Fitting a minibinder to a Streptomyces glycine-rich domain-containing protein

An exposed strand offers backbone hydrogen bonds, while a helical surface studded with alanine, leucine and arginine offers a mix of greasy patches and charge. A binder at this site, on a glycine-rich domain-containing protein from Streptomyces, faces both at once. The structures and outcomes here are model predictions, and experiments might disagree.

The target sequence: MKTTTLRTEAVPALSLISEEELAAVVATVLRDHDDLEQSTAERIVEEALKFVAACAAFPGERLRPSRAVDKGWHALILHTHTYERLCSRLGRFVHHMPDLPAHVAASAEALERAPEVMTTAGYEPDRTLWLQPSGAAECCDYCPFPKDKERH

The starting 93-residue minibinder: QKIKMEKIKDPELRAFLLQASIQFQRAVEEEGVDSVIFELTEKHRKALEKYRKGDFPAVFYMDLLDGYRIRFTYLADGTIEARMEPYSEEDEQ

Folding the sequences together gives this model.
Amino acid sequence: MKTTTLRTEAVPALSLISEEELAAVVATVLRDHDDLEQSTAERIVEEALKFVAACAAFPGERLRPSRAVDKGWHALILHTHTYERLCSRLGRFVHHMPDLPAHVAASAEALERAPEVMTTAGYEPDRTLWLQPSGAAECCDYCPFPKDKERH
Amino acid sequence: QKIKMEKIKDPELRAFLLQASIQFQRAVEEEGVDSVIFELTEKHRKALEKYRKGDFPAVFYMDLLDGYRIRFTYLADGTIEARMEPYSEEDEQ
């Protein structure tokens, strides 16, 4: 009975989940990564929401999160009710990406591709969360199997 | 003519439908509307025309995971209307 008229514009990523859900996911990031400040954890979760939305919109793209963004994505997944509702609103359950034999080159390409696809989906990437480190440590640009810490 | 989002390859159209679906769901939840009419930019109208293969209207579906789908009806006046409806397997064509 009621109809409204809108112009299409990007919905802010933080509004993809409720404020209560956001606070809970951020708390998980802070619990699991005690070196992070509140504001950094919030930015990480926001970026993970942009990433998940991009994955949902473009299932044919192979996308990988940065290490920073992965912290937020992992926290979202741990909140299974939140994650299920998020994926439902996006129209697609965003699954964990399977390991594939050619992961070194494909992983680097998938990482670089993710901010581009996020931009196409209507989200501006926070560059600081996608940075490639400079210097000699870059020889391991993305270590797909870091065993830093066990989680519950 | 009925087109599922999975068959749409155009990235601009996929991005549009994603954002429109989210805006529509928010409007339903926050304002209690039954439908939303979206004004189209020239870019998005051109993208929709690539997929229209007959007379108006052209229908695009986006399945949600909760047993509902969003029906996007592209109209001759250059708008697209979003409505929520239950998923029906009989409409698989």

The binder's first helix lies across the target's helices and loops, and its second strand pairs with the target's N-terminal strand. Every change is to the binder, and each trial is compared with the running best.

What do R26V and E39W do to binding? They are predicted to weaken it. In the first helix, valine gives up the arginine's packing against target V11. On the pairing strand, tryptophan keeps the backbone bond to target L6 and adds contact with R7, but that gain evidently does not rescue the pair.

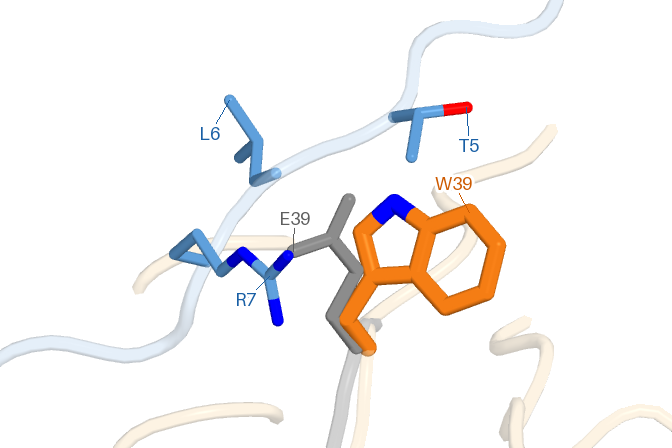
E39W beside target T5, L6 and R7, with the old side chain gray, the new one orange and the target's residues blue. Only one of the repeated predictions is pictured each time, with dashes for its possible hydrogen bonds; the text follows the consensus of the predictions, so the two can differ.

Are Q19E and E29K, both in the first helix, likely to improve, impair or maintain binding? They likely impair it severely, and no reliable bound structure emerges. Q19 had hydrogen-bonded to target Y123 and the backbone of V11 and A121, and glutamate cannot donate such bonds. E29 had a salt bridge with target R89, which lysine would repel.

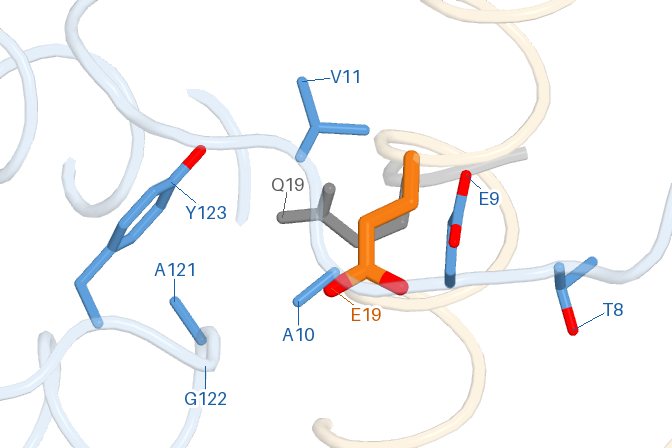
Q19E among target A10, V11, A121 and Y123.

Is the L18F and L40P variant a stronger binder than the running best, or a weaker one? A stronger one, by prediction, and both changes carry forward. In the first helix, leucine packed only against target A57, while phenylalanine covers A53, A56, A57 and L90. A broad ring plausibly suits these small, nonpolar residues. Loop position 40 makes no lasting contact either way, though proline could contribute by stiffening the loop.

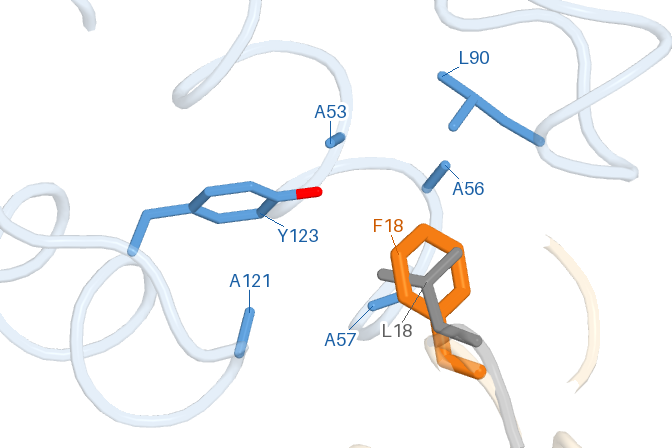
L18F with target A53, A56, A57 and L90.

Is the effect of D34E and D63L on affinity enhancing, neutral or detrimental? Neutral in the model, so the running best stands. Just before the pairing strand, glutamate loses the aspartate's side-chain bond to target K2 but keeps the backbone pairing, which may matter more. Position 63, on the third strand, only grazes target G91 with either residue.

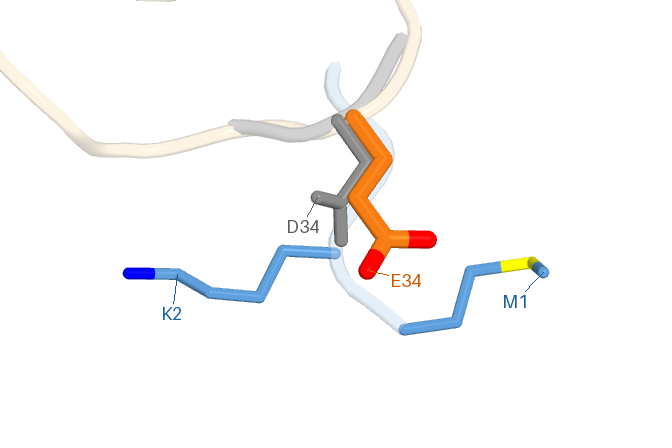
D34E next to target M1 and K2.

Are Q23E and R26H harmful or helpful? Very harmful, the prediction says. In the first helix, Q23 packed against target T8 and V11 and hydrogen-bonded to the backbone of E9. Glutamate keeps only V11, and brings a negative charge near an acidic residue. The shorter H26 loses the arginine's contacts with target V11 and S15.

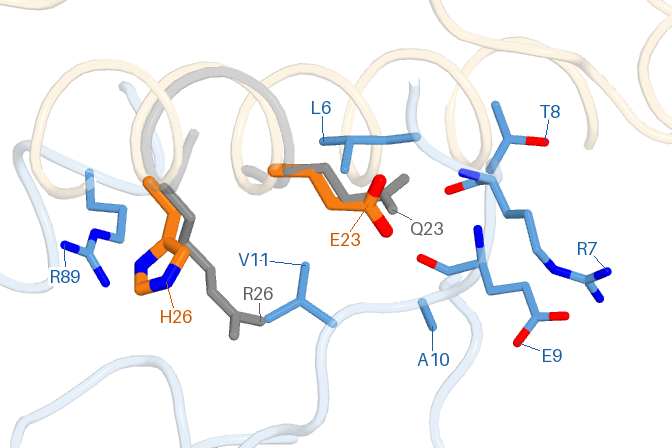
Q23E and R26H near target T8, E9, V11 and R89.

What happens to binding with A15F and F18W? It is predicted to weaken sharply. Phenylalanine at 15 adds target F58 to the alanine's contact with A121, but tryptophan at 18 loses A56 and L90. Binder P11 and R14 also stop packing against target F58, suggesting that the extra bulk crowds the first helix.

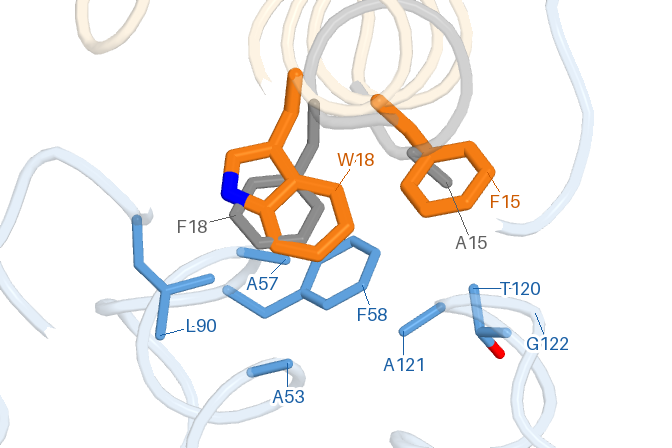
F18W and A15F among target A53, A57, F58 and A121.

Would you expect E29H and I37W to improve, impair or maintain binding? They likely impair it. Histidine forfeits the salt bridge to target R89. On the strand, tryptophan keeps the isoleucine's backbone bonds and its packing against target T3 and T5, but binder S35 and E39 lose their side-chain contacts with those threonines, perhaps displaced by the ring.

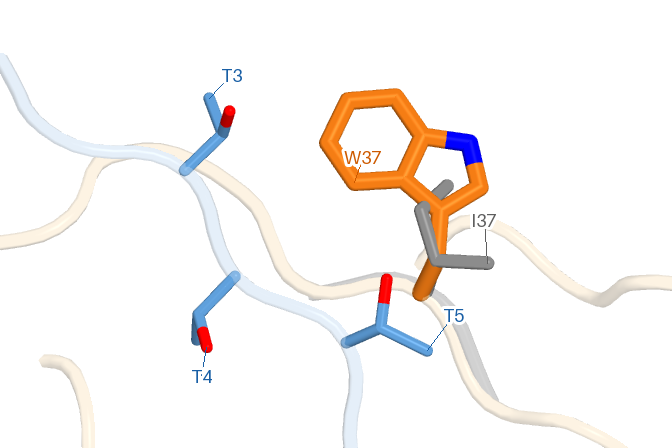
I37W over target T3, T4 and T5.

Do R14W and Q23N make a stronger binder or a weaker one? A much weaker one, as modelled. Early in the first helix, tryptophan packs against target A57 and F58 but loses the arginine's hydrogen bond to the A57 backbone. Asparagine still bonds to target E9, yet seems too short to pack against T8 and V11.

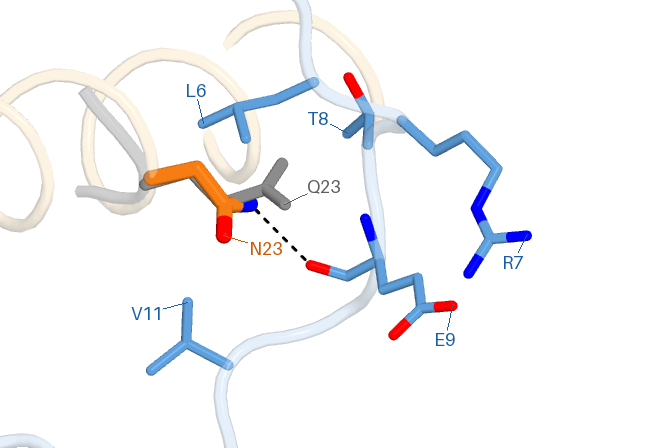
Q23N beside target T8, E9 and V11.

How would you classify F38E and E39M: enhancing, neutral or detrimental? Strongly detrimental in the prediction, which finds no convincing binding arrangement. On the pairing strand, F38 had packed against target L6 and T8, and E39 against T5. Putting a charge where the ring lay against leucine is a plausible cause, though the two changes cannot be separated.

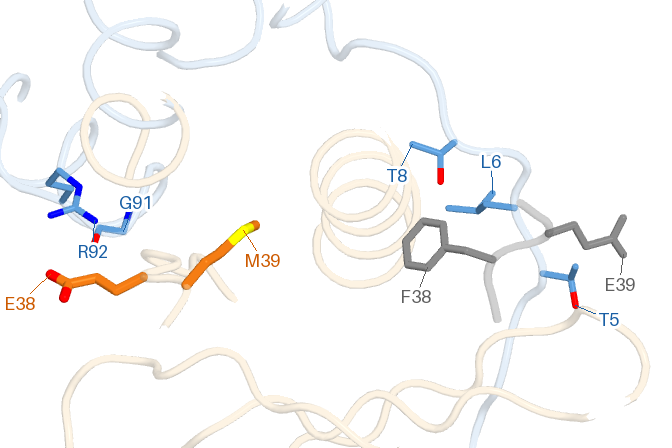
E39M and F38E, laid onto the earlier design's pose, near target T5, L6 and T8.

Do A15R and F18L hurt or help? They are predicted to hurt a great deal. Arginine extends from target A121 to G122, while leucine keeps only L90 from the ring's patch. Binder Q19 loses its hydrogen bonds to target A121 and Y123, possibly because the long arginine intrudes one helical turn away.

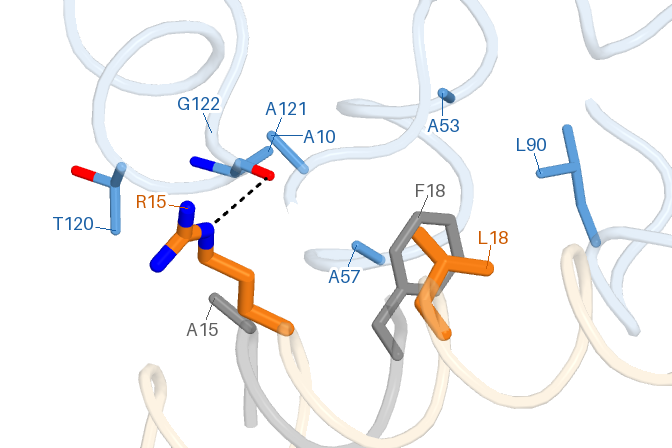
F18L and A15R among target A53, A57, L90, A121 and G122.

What do I22L and H44Q do to binding? They are predicted to strengthen it, and both join the running best. In the first helix, leucine keeps the isoleucine's packing against target V11 and L16 and also reaches R89. In the second helix, glutamine packs against and hydrogen-bonds to target T8, where histidine had no stable contact. Either could explain the gain, which comes although binder R26 loses its bond to target S15.

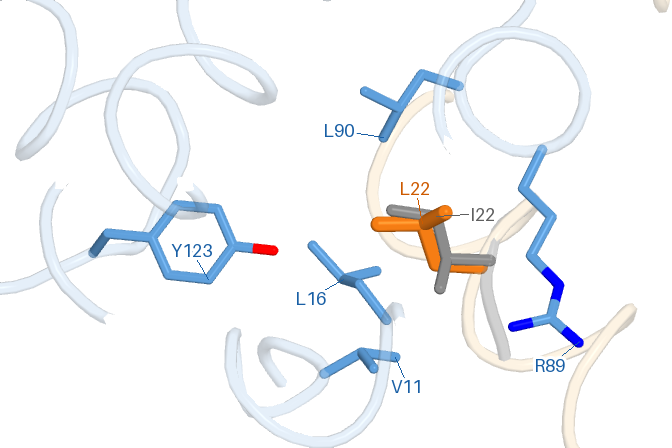
I22L with target V11, L16 and R89.

Should Q19E with F38L improve, impair or maintain binding? It likely impairs it severely. Glutamate merely brushes the target loops to which glutamine was hydrogen-bonded, consistent with a need for a donor here. Leucine at 38 remains against target L6 but, being smaller than the ring, misses T8.

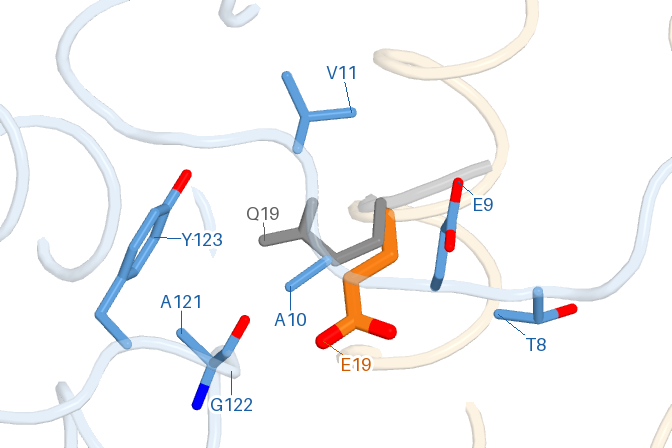
Q19E near target E9, V11, A121 and Y123.

Is the E31W and D34Q variant a stronger binder or a weaker one? Neither; it is predicted to bind about equally, and is not kept. At the end of the first helix, tryptophan retains a backbone bond to target K2 and adds packing against T4 and L6. Glutamine at 34 keeps its backbone pairing with K2 but loses the side-chain bond. The added contact brings no evident net gain.

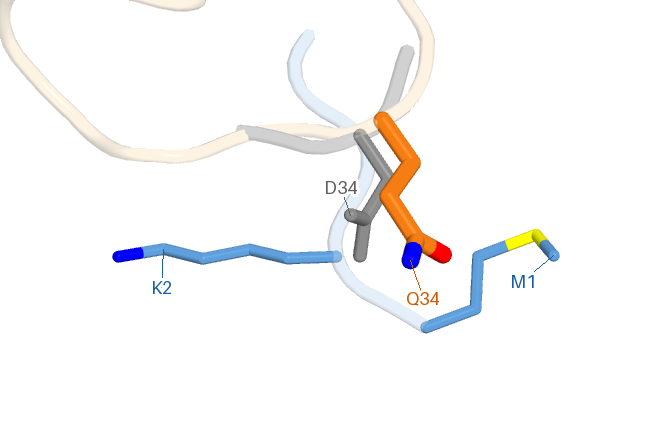
D34Q beside target M1 and K2.

Are F18L and L65R enhancing, neutral or detrimental for affinity? Neutral, as computed, and the running best stays. Leucine at 18 retreats to target A57, but binder L22 now touches L90, perhaps compensating. In a loop, arginine at 65 keeps target S88 and trades G91 and R92 for F93. The ring at 18 is therefore dispensable in at least this setting.

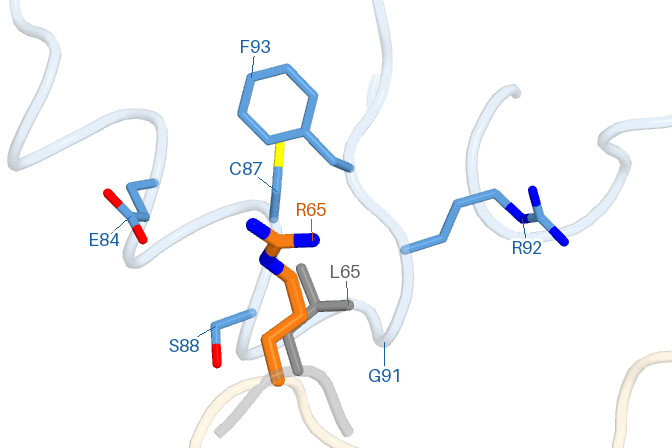
L65R near target S88, G91, R92 and F93.

Are Q25H and F38D harmful or helpful? Very harmful, apparently, with no trustworthy complex predicted. In the first helix, Q25 had packed against target R89 and bonded to its backbone, which the more rigid histidine may not manage. Aspartate at 38 again puts a charge where a ring covered target L6 and T8.

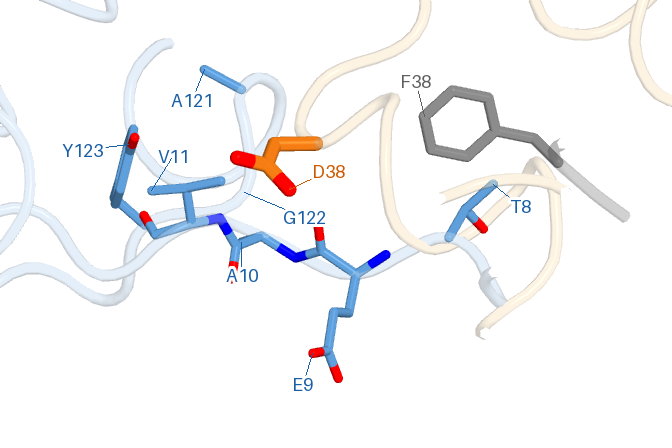
F38D, laid onto the earlier design's pose, with target T8, E9, A10 and V11.

How does binding respond to V33M and E39A? Predicted binding holds steady, and neither is kept. In the loop before the pairing strand, methionine adds target T3 to the valine's contacts with K2 and T4. Alanine at 39 loses target T5 but keeps the backbone bond to L6, which needs no particular side chain.

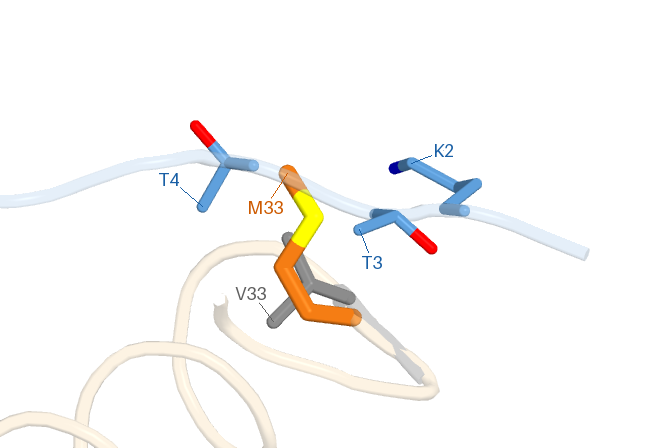
V33M against target K2, T3 and T4.

Would L65Q and D66N improve, impair or maintain binding? They likely maintain it, leaving the running best in place. Glutamine keeps only G91 of the leucine's contacts with target S88, G91 and R92. Asparagine skims S88, where aspartate had no consistent contact. This loop seems to contribute little through its side chains.

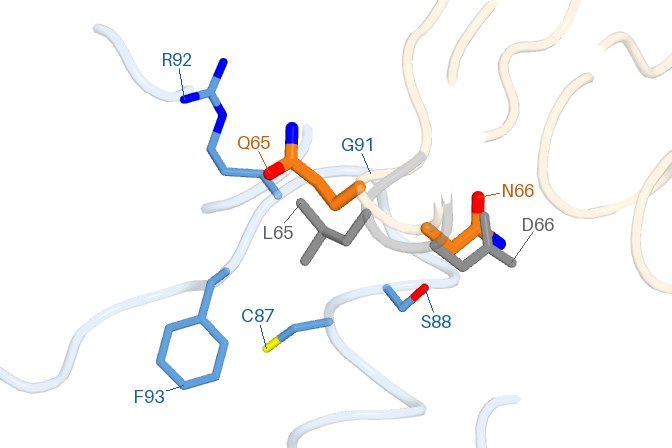
L65Q and D66N near target S88, G91 and R92.

Do R14L and F18I give a stronger binder or a weaker one? A far weaker one, by prediction. Leucine at 14 still packs against target F58 but cannot hydrogen-bond to the A57 backbone. Isoleucine at 18 touches only A57. Since leucine at 18 was tolerated once with that same contact, suspicion falls on losing R14, although a beta-branched residue may also sit poorly in this helix.

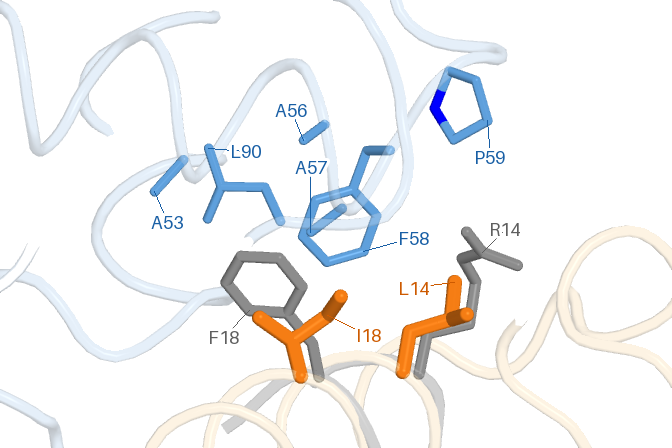
F18I and R14L among target A53, A56, A57, F58 and L90.

The overall best design carries L18F, I22L, L40P and H44Q. It is predicted to bind far better than the start, and its modelled interface is confident.

Its sequence: QKIKMEKIKDPELRAFLFQASLQFQRAVEEEGVDSVIFEPTEKQRKALEKYRKGDFPAVFYMDLLDGYRIRFTYLADGTIEARMEPYSEEDEQ

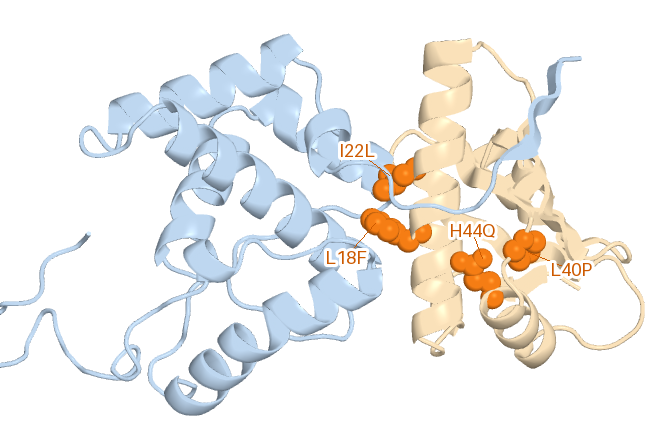
The final complex, with the target pale blue, the binder pale orange and the side chains that differ from the start as orange spheres.

Because the changes came in pairs, what this target wants is an inference from patterns. The predictions favor nonpolar binder side chains of well-matched size: phenylalanine at 18 over target A53, A56, A57 and L90, leucine at 22 against V11 and L16, and phenylalanine at 38 against L6 and T8. Around these, they favor hydrogen-bond donors that reach the target's backbone, namely R14, Q19, Q23 and Q25. Binder E29 complements target R89, R26 lies against V11, and Q44 engages T8.

Binder residues 34, 35, 37 and 39 should keep their backbone pairing with the target's N-terminal strand, while side chains at 31, 33, 34, 63, 65 and 66 have some freedom. The predictions argue against acids at 19, 23 and 38, against giving up R14, R26 or E29, and against bulky residues at 15 or tryptophan at 18 or 37.